Scientist: The starting design is an 89-residue minibinder against a cyclase from Actinomycetes.

The target sequence is: MANFEVVTVVAAPPDQVFAVCLDAQAHTRSMASSSERAVDGKTSGELSLGDTVTFQARHFGLTWRLKARITAYDRPRRFVDEQESGPFKRWHHAHHFEPDGAGGTVMRDVIDFASPLGPVGRIVDRILLSRYMPHLIRVRNAYLAGTFG

The binder starts as: EKLRFTEEDKERLVRLLELFAEELKKTGPYSDEEIVEEVIEIAEFVFEAFDDDGELRLVLRPLGYEVVVRRVGGRFFVRRRYNPRFRRR

Predicted starting complex, target first:
């Protein structure tokens, strides 16, 4: 239903950027303003293929849970996480890491998601999510890029 | 069968846009003015998606702005006013 891409240049080699993106605690720190916590699954250490983690966070005055699974893994170039259970009908997040030619990384986040309700009839909710979700990815990415200086 | 931008839909959009402004203010590096512009753009897009005229009155309390977005004959008329008394709520 909705598809978007966020591109971020990070001043660190791909293997370091890849690793931080698979660290659940780094993720929760990047989203601290939403009170995000890792509450189930592999909540510490670096995630690998087949691992799950459940994040809980507050958005729009409500508490949300999303269980994500790593479904593709090609270190340090690419990994995919998908919603196994959560508020979306579907969530597929491909993470790409390519050298930038100067010792850093071009990080690409390619997201394909469907809103939580198929026959929901609330076009307003779909429009707001299509604007909010890219914003959240940009916030996460700005935090992670800042950890490398 | 045809989409209508009902009063219930308008009330829902107003509530959601206030919460959206709150989220952007607490999570992003945006100025209050940038957030107001995004809110207006979303409101206009919703009016266009429904292809319907009408008026939305928004009190963006986290920002201290009142915004009125009106569509008449497919044209938009937008008014915004800064009132710092709103921010204390």
């Amino acid at each position: 239903m909705a598809n978007f891409e966020v591109v971020t240049v990070v001043a660190a080699p791909p293997d370091q950027v890849f690793a931080v993106c698979l660290d659940a605690q780094a993720h929760t720190r990047s989203m601290a303003s939403s009170s995000e916590r890792a509450v189930d699954g592999k909540t510490s250490g670096e995630l690998s293929l087949g691992d799950t983690v459940t994040f809980q966070a507050r958005h729009f005055g409500l508490t949300w849970r999303l269980k994500a699974r790593i479904t593709a893994y090609d270190r340090p170039r690419r990994f995919v996480d998908e919603q196994e259970s959560g508020p979306f009908k579907r969530w597929h997040h491909a993470h790409h890491f390519e050298p930038d030619g100067a010792g850093g990384t071009v990080m690409r986040d390619v997201i394909d998601f469907a809103s939580p309700l198929g026959p929901v009839g609330r076009i307003v909710d779909r429009i707001l999510l299509s604007r909010y979700m890219p914003h959240l990815i940009r916030v996460r990415n700005a935090y992670l890029a800042g950890t490398f200086g | 069968e045809k989409l209508r931008f009902t009063e219930e839909d308008k009330e829902r959009l107003v509530r959601l846009l206030e919460l959206f402004a709150e989220e952007l203010k607490k999570t992003g590096p945006y100025s209050d003015e940038e957030i107001v512009e995004e809110v207006i753009e979303i409101a206009e897009f919703v009016f266009e998606a429904f292809d319907d005229d009408g008026e939305l009155r928004l009190v963006l309390r986290p920002l201290g702005y009142e915004v009125v977005v009106r569509r008449v004959g497919g044209r938009f008329f937008v008014r915004r006013r800064y009132n710092p008394r709103f921010r204390r709520r």

How does it sit?

Colleague: The structures are models, so every effect on binding is a prediction rather than a measurement. On binder helix 1, L13, L16 and L19 rest against target V124, L128 and F60 respectively, while F20 nestles among target F60, L128, R131 and Y132. Binder E23 hydrogen-bonds to target Y132 and the F60 backbone, and binder E8 and D9 pair with target R122. On helix 2, E38 and E41 form salt bridges with target R131, while I42, F45, V46 and F50 cover a patch including target I123, I127 and L128.

Scientist: Call the best design so far the parent. What does E23->F, in helix 1, do?

Colleague: It gives a poorer predicted binder. Phenylalanine cannot make glutamate's hydrogen bonds to target Y132 and the F60 backbone. That is a plausible cause, though the variant has no reliable modeled placement.

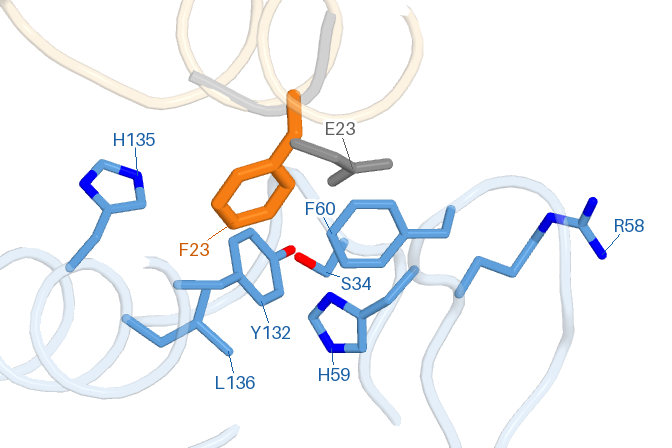
E23->F is overlaid on the parent's pose, with the old side chain gray, the new one orange and target residues, including H59, F60 and Y132, blue. Here and below, any dashes link polar atoms that lie close in one sampled model; the text goes by what most predictions agree on, which may be fewer bonds.

Scientist: And L19->F, a turn earlier?

Colleague: That is inferior by the score. Leucine lies against target F60, and a ring may be too bulky there, but the new pose is too uncertain to tell.

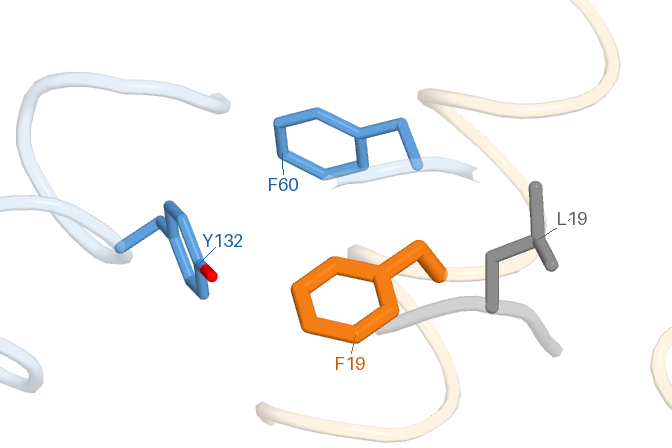
L19->F is shown with target F60 and Y132.

Scientist: What about D9->E, early in helix 1?

Colleague: It is a better predicted binder and becomes the parent. Both acids form a salt bridge with target R122. The extra methylene may make the reach easier, although the contacts themselves don't explain the gain.

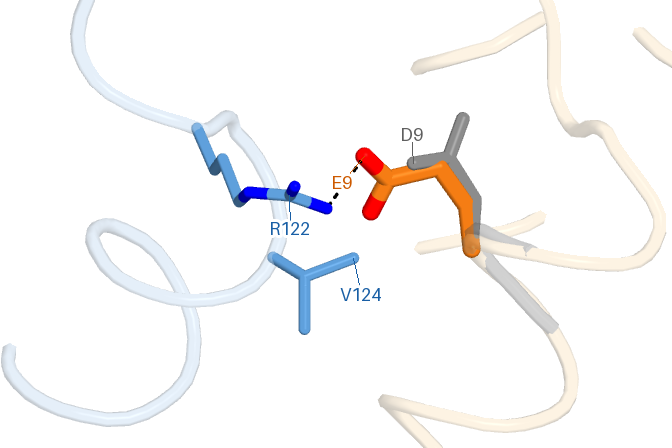
D9->E appears beside target R122 and V124.

Scientist: How does L19->V fare on that parent?

Colleague: It is far inferior by the score, and the binder cannot be placed with confidence. Valine is shorter and less suited to helices, so it may fall short of target F60 or unsettle helix 1. Leucine stays, having outranked both a larger and a smaller residue.

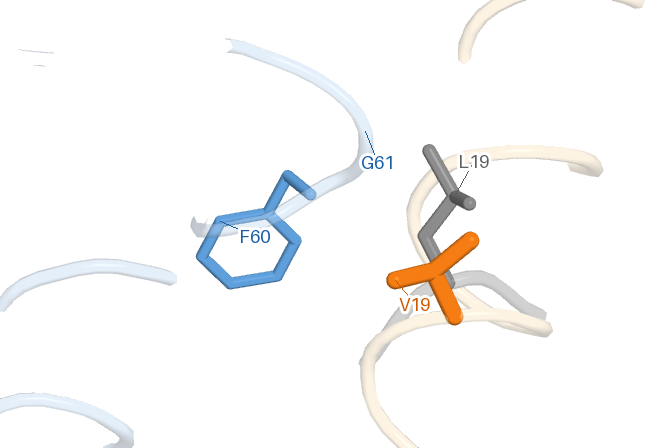
L19->V is drawn with target F60 and G61.

Scientist: What happens with F45->E, in helix 2?

Colleague: The result is a far better predicted binder, and the mutation is carried forward. Phenylalanine leaned on target I127. Glutamate keeps that contact and adds a salt bridge to target R131, which probably outweighs binder F50 losing its contact with target V124. A side chain with a nonpolar stem and a charged tip seems to suit this edge of the hydrophobic patch.

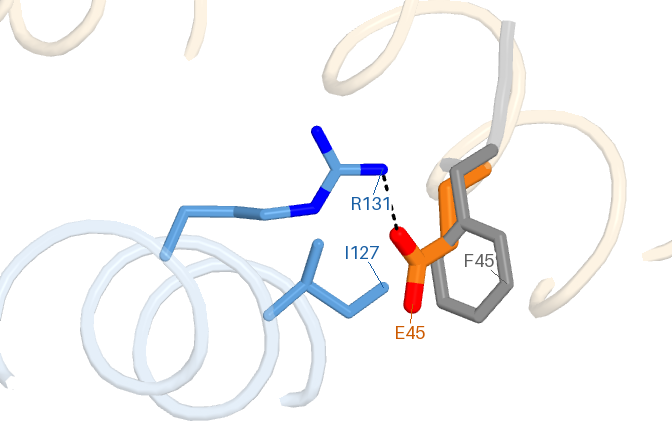
F45->E is shown with target I127 and R131.

Scientist: And F50->V, further along that helix?

Colleague: Inferior by the score, so F50 stays. Valine still touches target I123 and also meets V120. Elsewhere, binder L3 trades target I123 for P119, and binder F5 and E9 settle against target V120. Binder R12 moves away from the like charge of target R122, but E9 loses its salt bridge there. The smaller residue may let this end slip into a less favorable arrangement.

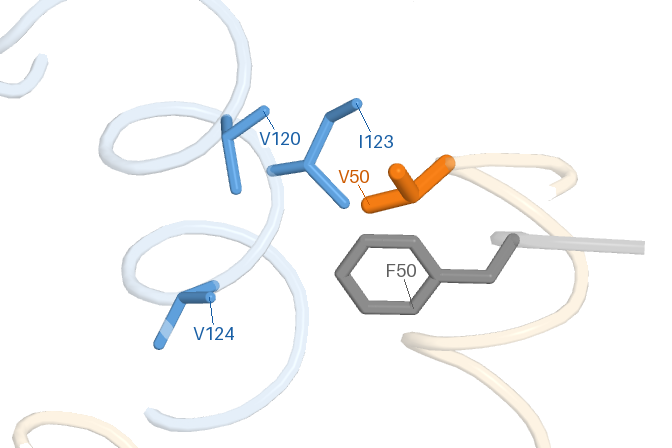
F50->V appears with target V120, I123 and V124.

Scientist: What does E23->D do?

Colleague: It is superior by the score and joins the parent. Like glutamate, aspartate rests on target Y132 and hydrogen-bonds to it and to the F60 backbone. The contacts are unchanged, so I can only suggest that a shorter side chain gives up less flexibility to make them.

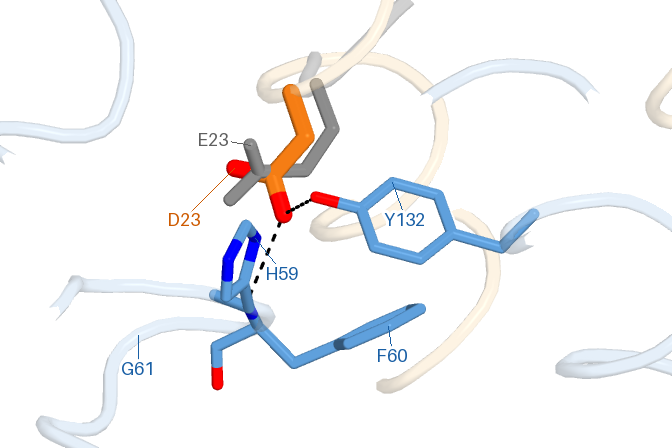
E23->D is drawn with target H59, F60, G61 and Y132.

Scientist: And next door, L24->E?

Colleague: That makes a far poorer predicted binder, with no dependable pose. Leucine sits against the rings of target Y132 and H135. Partly burying a negative charge there, right beside binder D23, is probably costly.

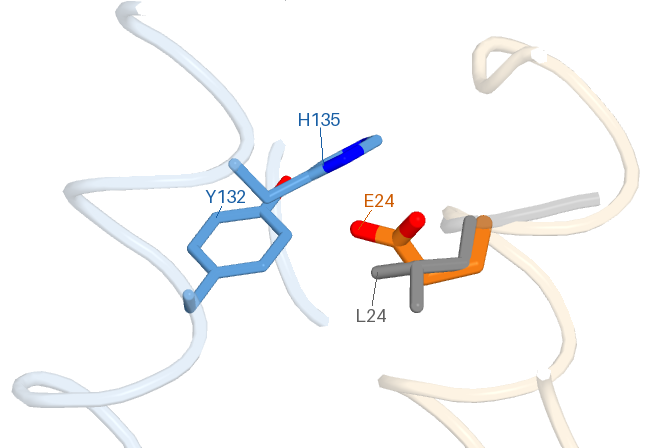
L24->E is overlaid on the parent's pose, with target Y132 and H135.

Scientist: How does D23->S compare?

Colleague: Serine is inferior by the score. Aspartate's hydrogen bonds disappear, and serine only grazes target Y132 and H135, perhaps for lack of reach. Binder L24 also leaves Y132. Binder L16 gains contact with target F60, and binder Y30 a hydrogen bond to target H135, apparently without making up the loss.

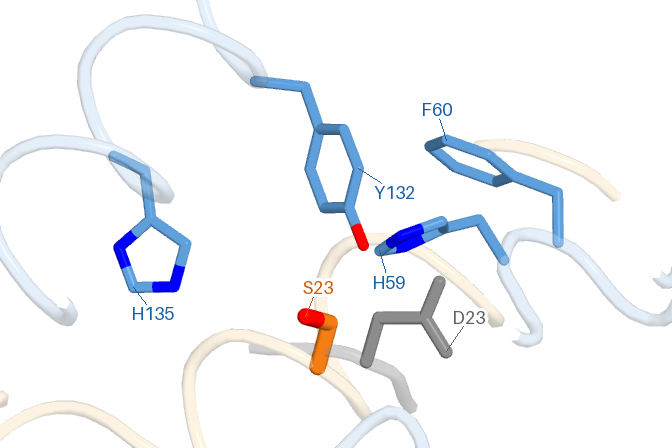
D23->S is shown with target H59, F60, Y132 and H135.

Scientist: What about Y30->F, in the loop between the helices?

Colleague: It is about level by the score, and the parent keeps tyrosine. Either ring lies against target H135, suggesting that the hydroxyl contributes little.

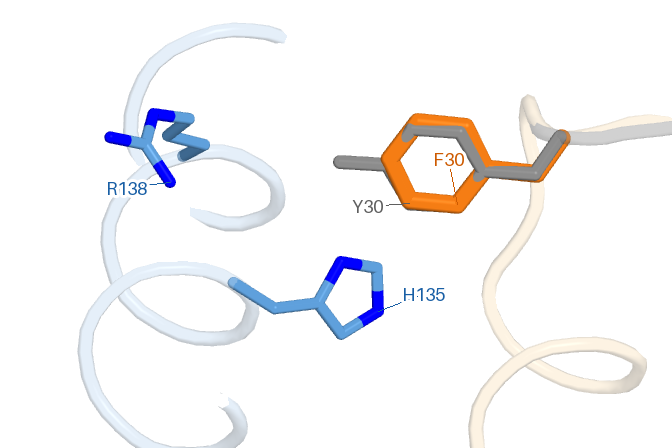
Y30->F appears beside target H135 and R138.

Scientist: What comes of the round with I42->Y, in helix 2?

Colleague: A far poorer predicted binder. Isoleucine rests on target R131. Tyrosine does too, while also touching target I127 and L128 and hydrogen-bonding to the V124 backbone. However, binder L24 loses target Y132, and binder T27 loses target V139. The large ring may be levering helix 1 away, so local gains come at a wider cost.

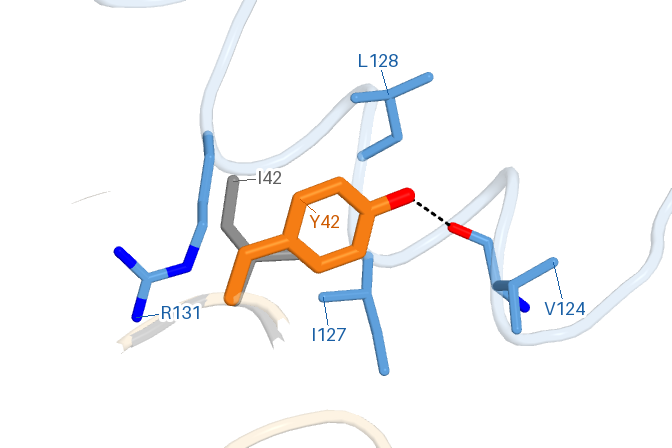
I42->Y is drawn with target V124, I127, L128 and R131.

Scientist: And D23->L?

Colleague: By the score, it is far inferior. Leucine branches much as aspartate does and still touches target Y132, but cannot hydrogen-bond to it or to the F60 backbone. Binder L24 loses Y132, while binder Y30 gains a hydrogen bond to target H135. Shape without polarity seems insufficient here.

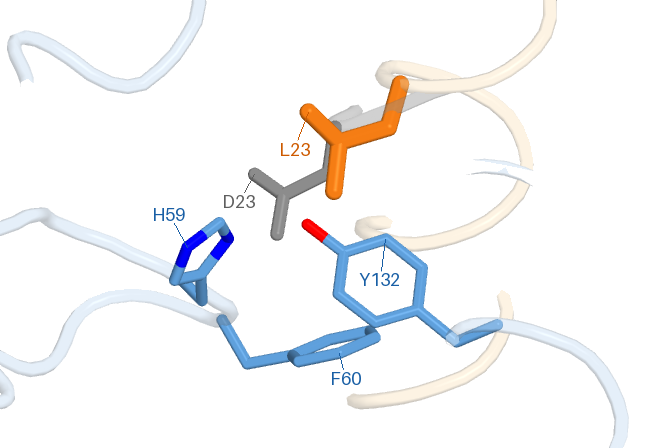
D23->L is shown with target H59, F60 and Y132.

Scientist: What about D23->W?

Colleague: Tryptophan gives a far poorer predicted binder whose placement is unresolved. Its large ring probably fits badly where the small carboxylate bonded to target Y132 and the F60 backbone. D23 stays.

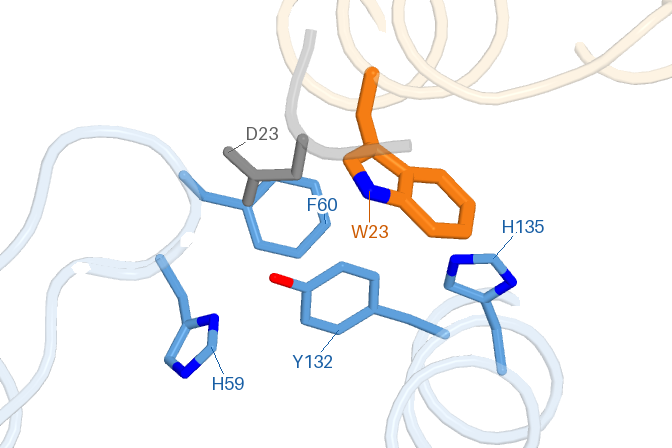
D23->W appears with target H59, F60, Y132 and H135.

Scientist: How does L13->K, in helix 1, turn out?

Colleague: It is far inferior by the score. Lysine keeps leucine's contact with target V124 and adds a salt bridge to target D125. Binder E38 comes to rest against target R131, but binder F50 loses target I123. The salt bridge may not repay that loss and the cost of putting a charge against a hydrophobic surface.

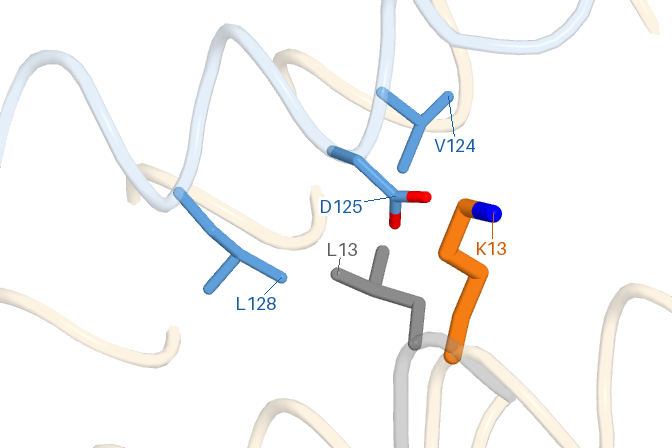
L13->K is drawn with target V124, D125 and L128.

Scientist: And E41->Q, in helix 2?

Colleague: That is a comparable predicted binder, so E41 remains. The salt bridge with target R131 becomes a hydrogen bond. Binder E38 and E45 may already supply enough negative charge around that arginine.

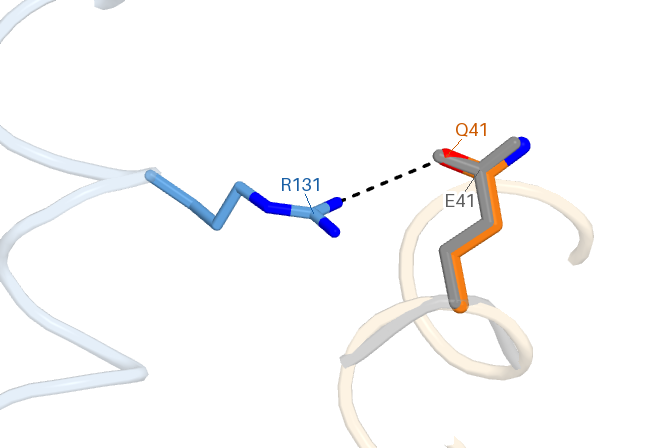
E41->Q is shown beside target R131.

Scientist: What does E48->K, in the same helix, do?

Colleague: It roughly ties with the parent by the score and is not kept. Neither side chain has a lasting contact with the target, which is probably why reversing the charge matters so little.

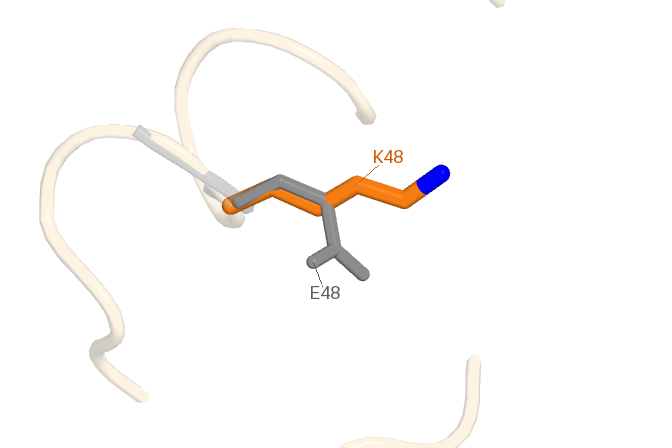
E48->K is shown with no target residue near enough to draw.

Scientist: What about L13->Y?

Colleague: Tyrosine makes a poorer predicted binder. Like leucine, it touches target V124, but binder V46 shifts from target I127 to V124. The added bulk may disturb how helix 2 sits. Together with the lysine result, that suggests a preference for a compact, nonpolar residue.

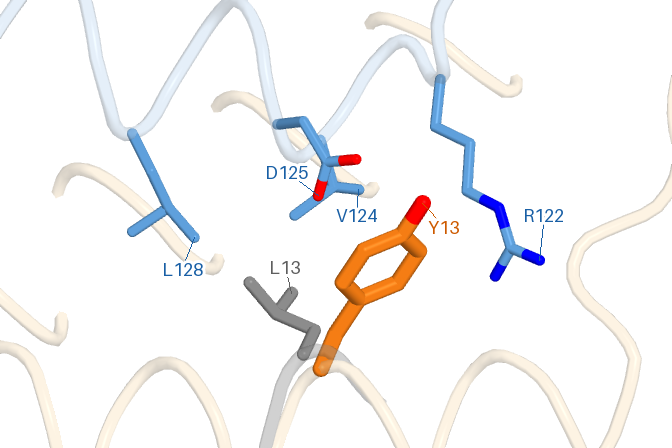
L13->Y appears with target R122, V124, D125 and L128.

Scientist: And L24->H?

Colleague: It is essentially even by the score, and leucine stays. Histidine keeps the contact with target H135 but not Y132. Binder D23 switches its hydrogen bonding from target F60 and Y132 to H135, binder Y30 also bonds to H135, and binder L16 reaches target F60. The gains and losses appear to balance.

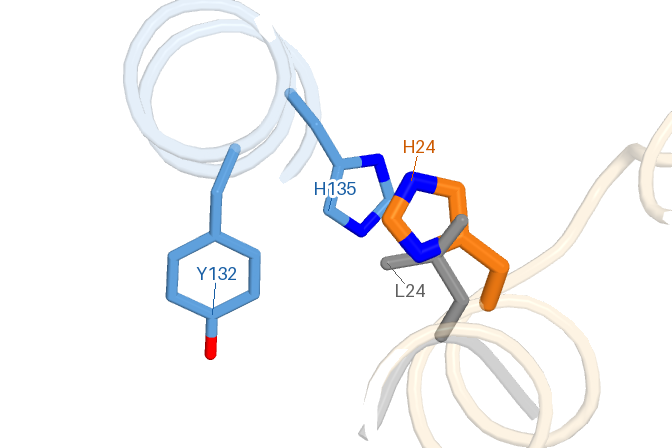
L24->H is drawn with target Y132 and H135.

Scientist: How does L3->F, in the binder's N-terminal loop, fare?

Colleague: It is inferior by the score. Leucine only brushes target V120, whereas phenylalanine sits against it. Meanwhile binder L13 loses target V124 and binder T27 loses target V139, so the peripheral contact may pull helix 1 out of position.

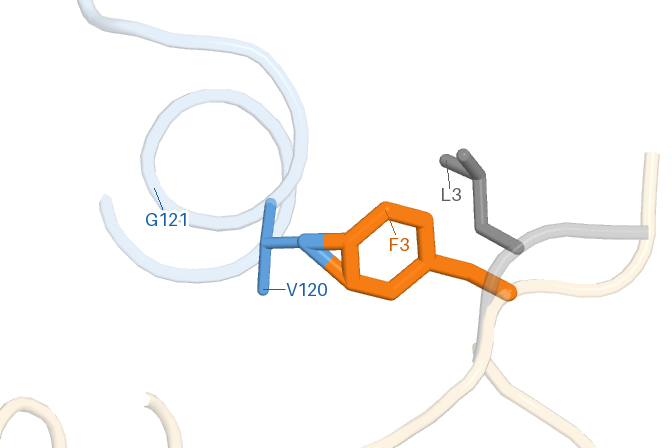
L3->F is shown with target V120 and G121.

Scientist: Which design ranks highest overall?

Colleague: The one carrying D9->E, E23->D and F45->E. It is a far better predicted binder than the start, and its interface is modeled with confidence.

Its sequence is: EKLRFTEEEKERLVRLLELFAEDLKKTGPYSDEEIVEEVIEIAEEVFEAFDDDGELRLVLRPLGYEVVVRRVGGRFFVRRRYNPRFRRR

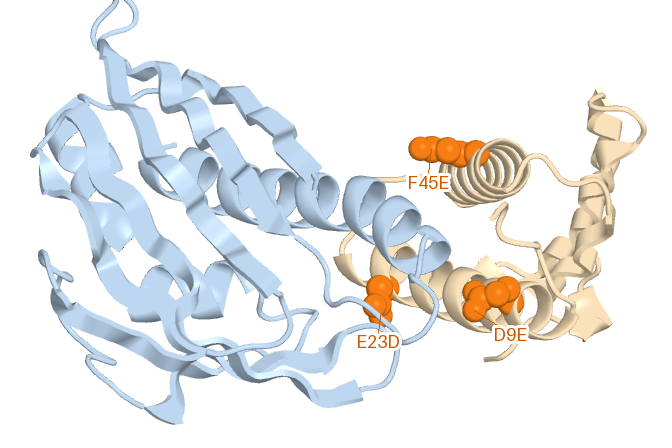
The whole final complex shows the target in pale blue, the binder in pale orange and the side chains that differ from the start as orange spheres.

Scientist: So what does this target want from a binder?

Colleague: The predictions favor a hydrophobic center with acids at its edges. Binder L13, L16, L19 and F20 cover target V124, L128, F60 and Y132, while binder V46, A49 and F50 cover target I127 and I123. Among the residues compared, leucine is preferred at 13 and 19, isoleucine at 42 and phenylalanine at 50. Near target H135, binder T27 supplies a hydrogen bond, position 24 accepts leucine or histidine, and position 30 accepts tyrosine or phenylalanine.

Aspartate is favored at binder position 23, bonding to target Y132 and the F60 backbone, and glutamate at 45, joining E38 and E41 around target R131. Glutamate also ranks above aspartate at 9, though its salt bridge is not evident in the final model.

The predictions disfavor lysine at 13, glutamate at 24, hydrophobic residues or serine at 23, valine at 19 or 50, and aromatic rings at 3, 13, 19 or 42, even where the substitution adds a contact of its own.